Designing a minibinder against coagulation factor XI

The target is an Apple domain of human coagulation factor XI.

Target sequence: CNKDIYVDLDMKGINYNSSVAKSAQECQERCTDDVHCHFFTYATRQFPSLEHRNICLLKHTQTGTPTRITKLDKVVSGFSLKSC

Starting binder sequence: QLEFDYTVNPNQAENAIKNPPSKAELKKKIKKLEKYIKIAKKQGKKNLEKKIKKAHHFAKLALKSYDDKKKFKKYLKKFYKSMEEIEYYLALQ

Here is the predicted structure of the unmutated complex.
């Protein structure tokens, strides 16, 4: 299982769920608990797009891995821990 | 698909205050934003349209206040912060 946390990196996929979370850790817990989630991106409270601040984006892809990884300031990305 | 040709630079507002655009350059930016407002409206992208209108508003205030150093700097800073918000919004879409 991949426990790494990727600061200032956006992992692209299908954004199928959007919710408010207090931290990246909480967002990862939601991804881990959701059978459909492969990975997530959490926009921190300093993210420049106001409506995205504190937003947990749960994502999936056909392969279970991101289609692209891009630099994006003030986000945190990580993987589901289901396989751990 | 709307392609925004403005690249996000985290120091852009501060740099623009030190090296401000000319009147002609600011007028060009305003016209480009008007084009993008029409495109966003045609595509039904209401949140994007609202954000572009905010940037357009501050660009026009900056132009109107061009010869007032204090007001110009204030509105130019707000303009570039609004542009930064648009770029980050589009990045998570």
């Amino acid at each position: 299982c991949n426990k790494d946390i990727y600061v200032d990196l956006d992992m692209k996929g299908i954004n199928y769920n959007s919710s408010v979370a207090k931290s990246a850790q909480e967002c990862q817990e939601r991804c881990t608990d959701d059978v459909h989630c492969h990975f997530f991106t959490y926009a921190t409270r300093q993210f420049p797009s106001l409506e995205h601040r504190n937003i947990c984006l749960l994502k999936h892809t056909q392969t279970g891995t991101p289609t692209r990884i891009t630099k994006l300031d003030k986000v945190v990305s990580g993987f589901s821990l289901k396989s751990c | 698909q709307l392609e925004f040709d403005y690249t996000v630079n985290p120091n852009q507002a501060e740099n623009a205050i030190k090296n401000p655009p000319s009147k002609a350059e600011l007028k060009k930016k305003i016209k480009k934003l008007e084009k993008y407002i029409k495109i966003a409206k045609k595509q039904g992208k209401k949140n994007l349209e609202k954000k572009i209108k905010k940037a357009h508003h501050f660009a026009k205030l900056a132009l109107k206040s061009y010869d007032d150093k204090k007001k110009f700097k204030k509105y130019l800073k707000k303009f570039y912060k609004s542009m930064e918000e648009i770029e980050y919004y589009l990045a998570l879409q």

Every structure and effect on binding described here is a computed prediction, presumably a reasonable guess, and none has been measured.

1. The first trial mutates the binder's threonine 7 to leucine, alanine 13 to valine, asparagine 47 to arginine and glutamate 87 to glycine. Only Asn47 reaches the target, grazing its Glu51. What happens to predicted binding is that it goes down, so the starting design remains the parent, the best design so far and the base for further mutations. Arg47 also just grazes Glu51, while binder Glu85 gains contact with target Leu50. These contacts do not explain the loss, but flexible glycine may weaken helix 4.

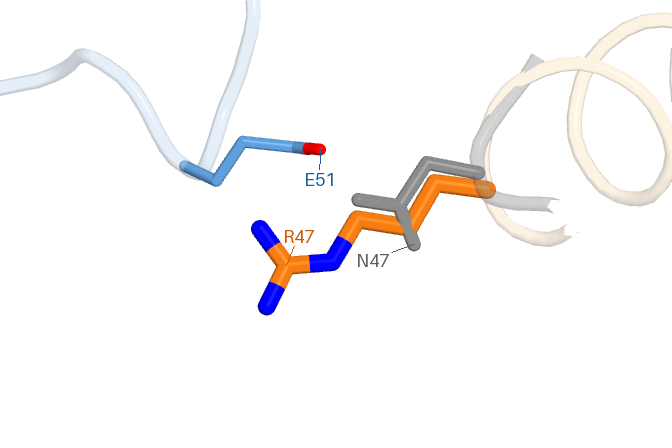
Asparagine 47 to arginine beside target Glu51, with the old side chain in gray, the new one in orange and the target in blue. The close-ups each come from a single predicted structure, whose polar contacts are dashed; some don't hold up in repeat predictions, and the text doesn't count them.

2. This trial changes threonine 7 to alanine, asparagine 47 to arginine, glutamate 84 to methionine and glutamate 87 to alanine. Asn47 brushes target Glu51, and Glu84, in helix 4, rests on target Pro48. With these on the binder, predicted binding is far down against the parent, which stays. The binder cannot be placed reliably, so its new contacts are unknown. Methionine may be a poor fit beside Pro48, though no mutation is isolated.

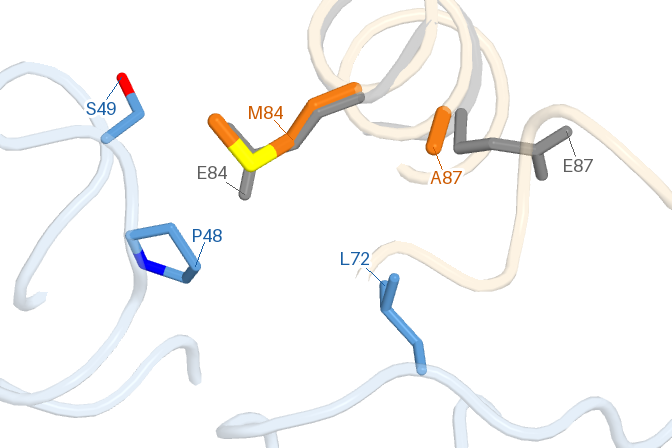
Glutamate 84 to methionine and glutamate 87 to alanine, with target Pro48, Ser49 and Leu72.

3. All the mutations here lie in helix 4: glutamate 84 to lysine, glutamate 85 to methionine, alanine 91 to aspartate and leucine 92 to threonine. Glu84 touches target Pro48, and Glu85 sits near the like-charged target Glu51. Ala91 touches target Leu72 and makes a backbone hydrogen bond to target Lys12, while Leu92 nestles among target Phe47, His52, Leu57 and Leu72. When modeled, the complex is greatly destabilized, and the set is dropped. No dependable pose emerges. A charge at 91 and a smaller, polar residue at 92 probably suit this largely hydrophobic patch poorly.

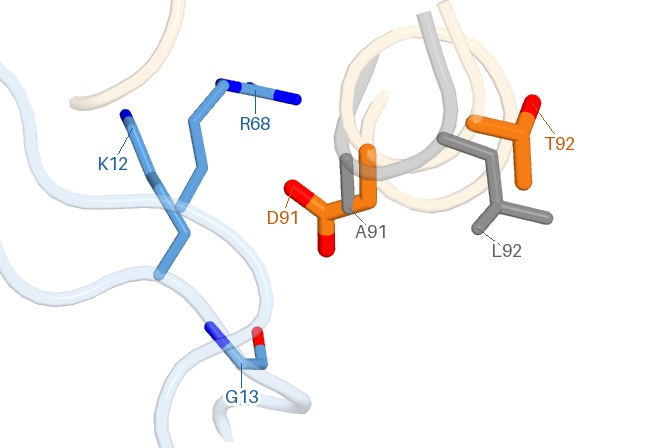
Leucine 92 to threonine and alanine 91 to aspartate, with target Lys12, Gly13 and Arg68.

4. Alanine 13 to valine, in helix 1, accompanies leucine 61 to lysine, in helix 3. Neither old residue has a lasting target contact. With this pair, the binder's predicted hold is about unchanged, and the parent stays. Both new residues remain off the interface. Elsewhere, binder Glu85 hydrogen bonds to the backbone of target Leu50, binder Tyr89 trades target Glu51 for Ser49, and binder Glu84 leaves target Pro48. The gains and losses may cancel.

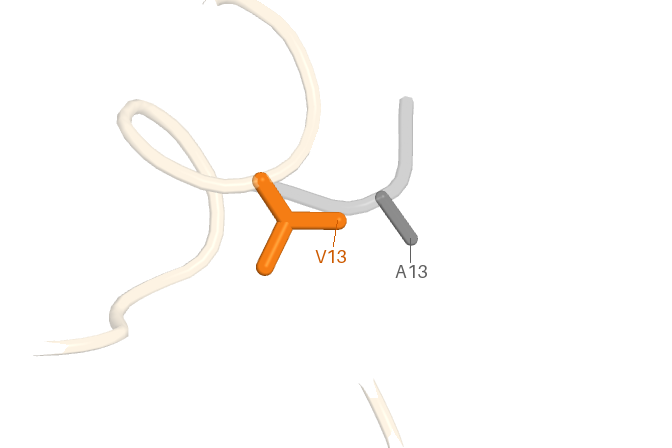
Alanine 13 to valine, with no target residue close enough to draw.

5. Next come alanine 24 to lysine, asparagine 47 to arginine, leucine 76 to isoleucine and glutamate 84 to lysine. Asn47 skims target Glu51 and Glu84 meets target Pro48, while the others make no steady contact. Adding these should make binding little different, and they are not kept. Arg47 forms a salt bridge with Glu51, without evident net benefit. Lys84 still lies against Pro48, suggesting that this contact uses the side chain's hydrocarbon stem and tolerates either charge.

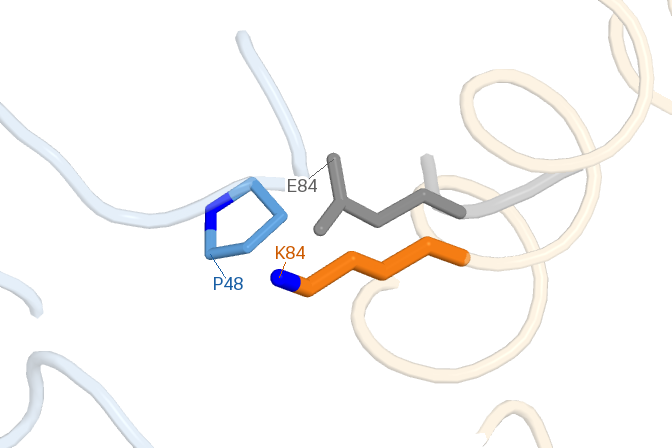
Glutamate 84 to lysine, with target Pro48.

6. This trial combines glutamate 3 to asparagine, valine 8 to arginine, phenylalanine 58 to tyrosine and glutamate 87 to alanine. None of the old residues steadily touches the target. What happens to computed binding is that it goes up, and this design becomes the parent. Arg8 reaches from a loop to hydrogen bond with the backbone of target Lys71, although binder Leu92 loses target Leu72. Arginine has the length and hydrogen bond donors that valine lacks, so it plausibly adds an anchor, but the other mutations may contribute.

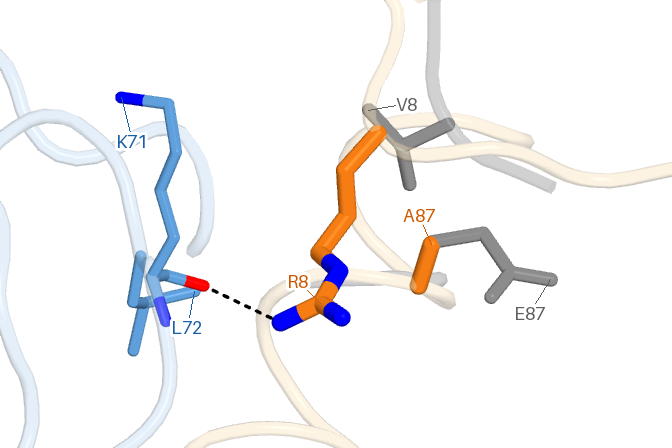
Valine 8 to arginine and glutamate 87 to alanine, with target Lys71 and Leu72.

7. The mutations are proline 10 to lysine, asparagine 47 to arginine, tyrosine 89 to glutamine and leucine 92 to tryptophan. In this parent, Pro10 has no steady contact, Asn47 hydrogen bonds to target Glu51, Tyr89 lies against target Glu51 and His52, and Leu92 meets target Phe47, His52 and Leu57. Predicted binding is sharply down against the parent, which is retained. The resulting pose is too uncertain to interpret. Tryptophan may be too bulky for leucine's site, and glutamine gives up an aromatic packing surface.

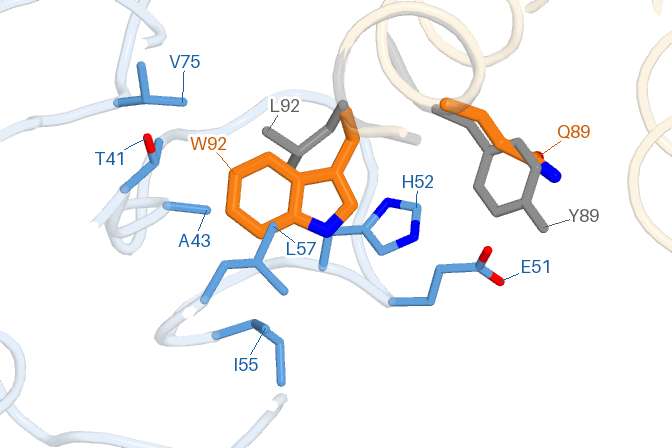
Leucine 92 to tryptophan and tyrosine 89 to glutamine, with target residues including Glu51, His52 and Leu57.

8. Glutamate 85 to tyrosine is paired with tyrosine 88 to lysine. Glu85 touches target Ser49, while Tyr88 spans target Phe47, Pro48, Leu72 and Asp73 and hydrogen bonds to that aspartate. When the pair is modeled, the complex is severely destabilized, so neither is kept. No trustworthy arrangement is found. A flexible lysine probably cannot replace the broad ring at 88, though added bulk at 85 could also matter.

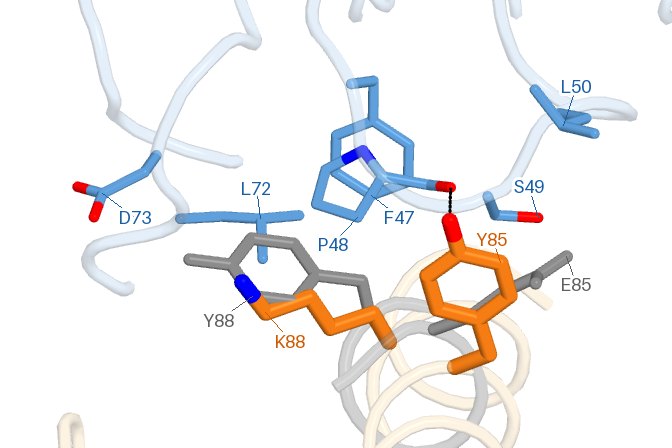
Tyrosine 88 to lysine and glutamate 85 to tyrosine, with target residues including Phe47, Pro48, Ser49 and Asp73.

9. This trial takes threonine 7 to alanine and asparagine 47 to arginine. Thr7 has no lasting target contact, and Asn47, in helix 3, hydrogen bonds to target Glu51. With these mutations, the predicted hold tightens, giving a new parent. Ala7 stays off the target, Arg47 forms a salt bridge with Glu51, binder Glu85 meets target Leu50, and binder Leu92 regains target Leu72. Charge pairing is a likely contributor, although the same bridge brings no net gain in trial 5, so its value may depend on the accompanying residues. This parent also holds every mutation from trial 2 except Met84, which strengthens the suspicion of that methionine.

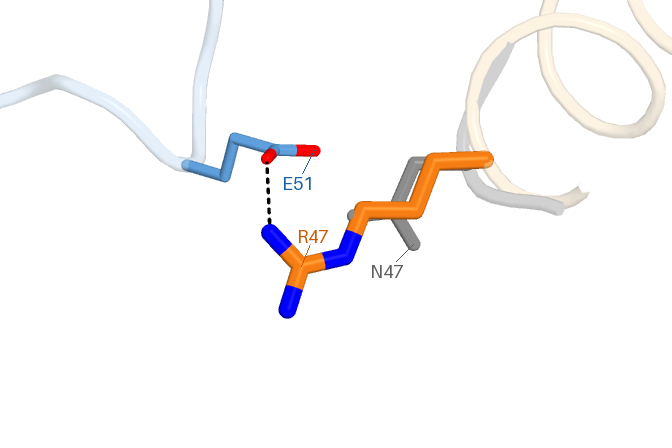
Asparagine 47 to arginine, with target Glu51.

10. Leucine 2 to phenylalanine, in the opening loop, joins leucine 61 to lysine. Neither leucine steadily contacts the target. Adding them should make binding slightly tighter, and both pass into the parent. The new side chains make no steady contact either, so the interface does not explain this small gain.

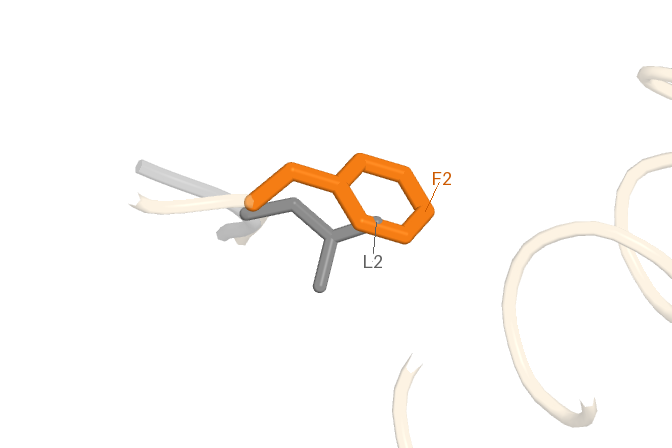
Leucine 2 to phenylalanine, with no target residue near enough to show.

11. Here the mutations are arginine 47 to aspartate, lysine 51 to tyrosine, glutamate 85 to lysine and leucine 92 to lysine. Binder Arg47 and Lys51 form salt bridges with target Glu51, Glu85 touches target Ser49, and Leu92 occupies the hydrophobic patch. What happens to predicted binding is that it falls steeply, and the parent stands. The binder's placement is unreliable. Likely costs include the lost bridges, an acid facing Glu51 and a charge on a nonpolar surface, but they cannot be separated.

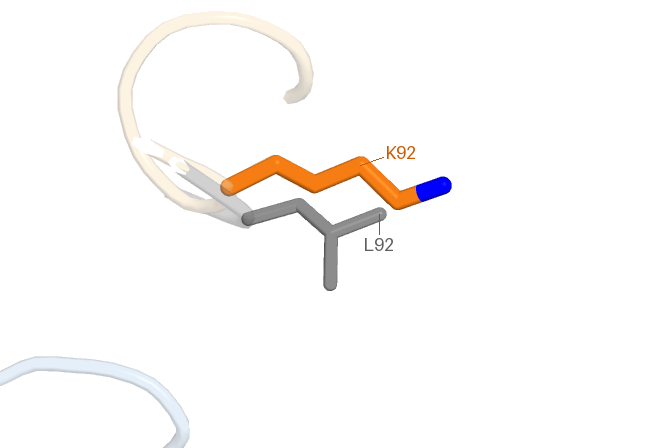
Leucine 92 to lysine, with no target residue close enough to draw.

12. Arginine 47 to lysine comes with glutamate 85 to leucine. Arg47 pairs with target Glu51, and Glu85 rests on target Ser49. With these on the binder, computed binding is down against the parent, and they are discarded. Lys47 makes no steady contact, and Leu85 touches target Pro48 as binder Glu84 loses it. Binder Gln93 gains packing and a hydrogen bond with target His52. Positive charge alone seems insufficient at 47, where arginine's reach may matter, though Leu85 could share the blame.

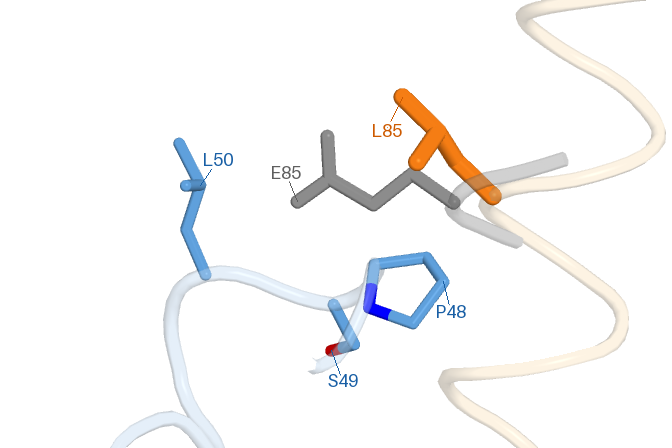
Glutamate 85 to leucine, with target Pro48, Ser49 and Leu50.

13. This trial changes arginine 8 to glutamate and glutamate 85 to proline. Arg8 bonds to the backbone of target Lys71, and Glu85 meets target Ser49. When modeled, the complex is strongly destabilized, leaving the parent in place. New contacts cannot be assigned with confidence. Glutamate cannot donate arginine's hydrogen bond, and proline tends to break helices, so either could be responsible.

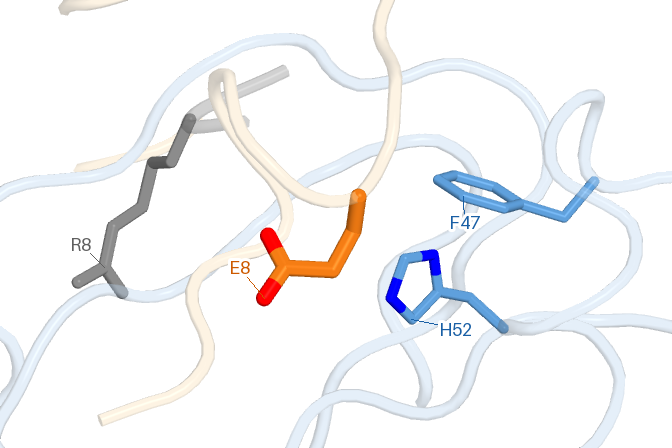
Arginine 8 to glutamate, with target Phe47 and His52.

14. Tyrosine 88 to isoleucine is combined with leucine 92 to glutamate. Both old residues touch target Phe47 and Leu72, among others, and Tyr88 hydrogen bonds to target Asp73. With this pair, the predicted hold loosens greatly, and the parent is kept. No convincing pose remains. Isoleucine lacks the ring and hydroxyl, and glutamate is costly to bury, so the center of the interface is probably disrupted.

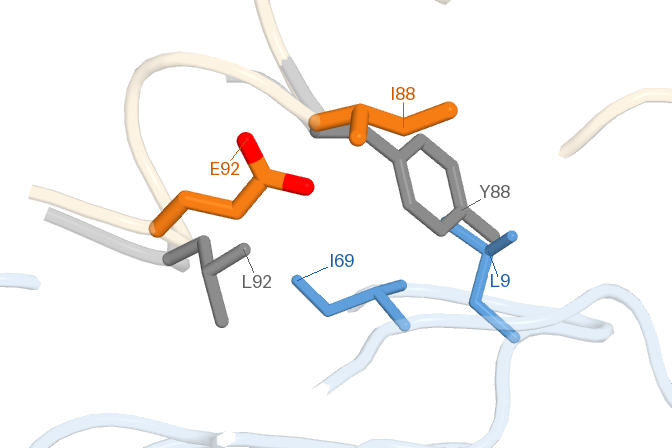
Leucine 92 to glutamate and tyrosine 88 to isoleucine, with target Leu9 and Ile69.

15. The mutations are arginine 8 to phenylalanine, leucine 26 to isoleucine, lysine 35 to arginine and lysine 81 to aspartate. Only Arg8 steadily contacts the target, at the backbone of its Lys71. Adding these should make binding far weaker, and none is carried forward. The binder's position is uncertain. Phenylalanine's side chain cannot supply the hydrogen bond, although the mutations in helices 2 and 4 may also act indirectly.

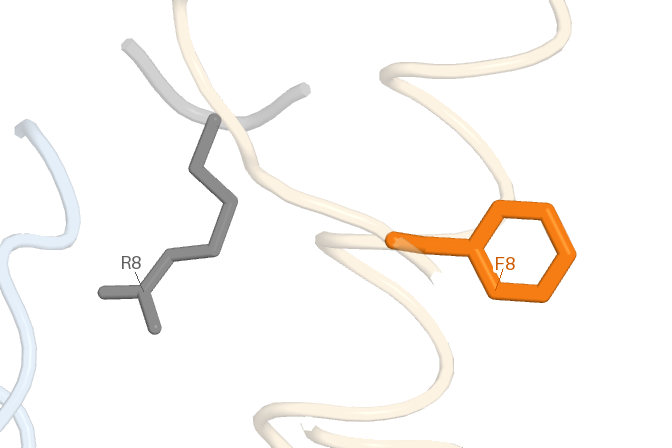
Arginine 8 to phenylalanine, with no target residue near enough to show.

16. Arginine 8 to asparagine accompanies alanine 13 to valine. Arg8 bonds to the backbone of target Lys71, while Ala13 has no steady contact. What happens to expected binding is that it goes down, so the parent stays. Asn8 hydrogen bonds to the backbone of target Lys71 and Leu72 and leans on Leu72, which binder Leu92 loses. Binder Glu85 gains contact with target Pro48 and a hydrogen bond to the backbone of target Leu50, and Val13 stays clear. New contacts need not mean improvement: the shorter Asn8 may make its bonds at the expense of packing by Leu92, though Val13 is not excluded.

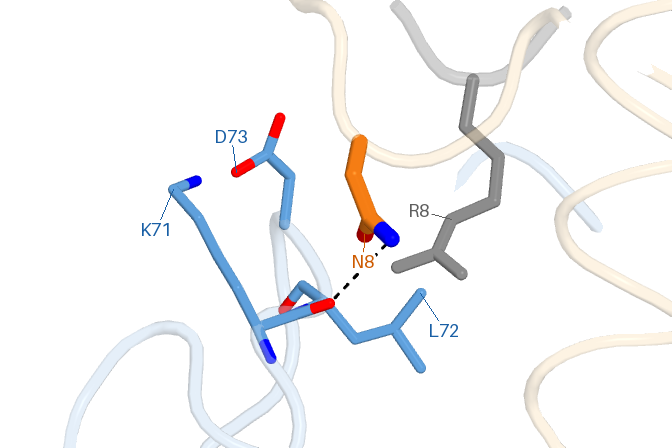
Arginine 8 to asparagine, with target Lys71, Leu72 and Asp73.

17. This trial takes glutamate 85 to tryptophan and tyrosine 88 to phenylalanine. Glu85 touches target Ser49, and Tyr88 covers target Phe47, Pro48 and Leu72 while bonding to Asp73. Predicted binding is far down against the parent, and the pair is dropped. The pose is too doubtful to read. Phenylalanine keeps the ring but loses the hydroxyl, and tryptophan may crowd the target loop around Ser49, so either could account for the loss.

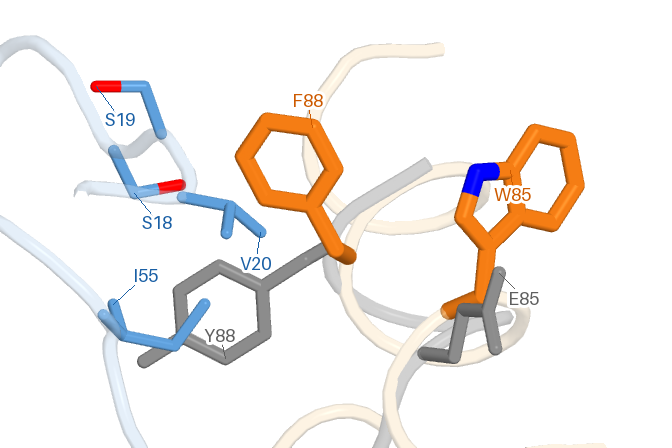
Tyrosine 88 to phenylalanine and glutamate 85 to tryptophan, with target Ser18, Ser19, Val20 and Ile55.

The best design overall comes from trial 10 and carries Phe2, Asn3, Ala7, Arg8, Arg47, Tyr58, Lys61 and Ala87. It is predicted to bind far better than the start, with moderate confidence in its interface.

Final binder sequence: QFNFDYARNPNQAENAIKNPPSKAELKKKIKKLEKYIKIAKKQGKKRLEKKIKKAHHYAKKALKSYDDKKKFKKYLKKFYKSMEEIAYYLALQ

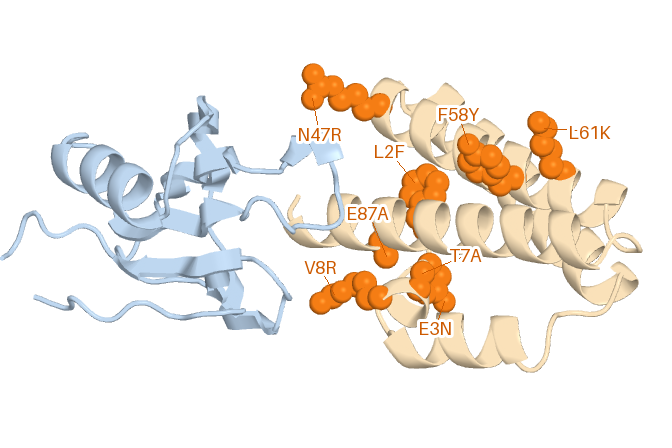
The whole final complex, with the target in pale blue, the binder in pale orange and side chains that differ from the start as orange spheres.

The predictions favor an interface built on binder helix 4. Position 88 suits tyrosine, whose ring covers target Phe47, Pro48 and Leu72 and whose hydroxyl can bond to Asp73. Position 92 suits a medium-sized hydrophobic residue, leucine, against target Phe47, His52, Leu57 and Leu72. Around them, binder Tyr89 lies on target Glu51 and His52, and the backbones of binder Ala91 and Gln93 bond to target Lys12. Glutamate or lysine appears acceptable at 84, beside target Pro48. Glutamate remains favored at 85, though its replacements always come with other mutations.

Beyond that helix, the predictions favor long, basic side chains on the binder: Arg47 and Lys51 to pair with target Glu51, and Arg8 to reach the backbone of target Lys71. They disfavor designs that put charged, polar or very bulky residues at 92, replace the tyrosines at 88 or 89, remove those basic anchors, or place glycine or proline in helix 4. Because every trial combines mutations, each preference is an inference from the overall pattern.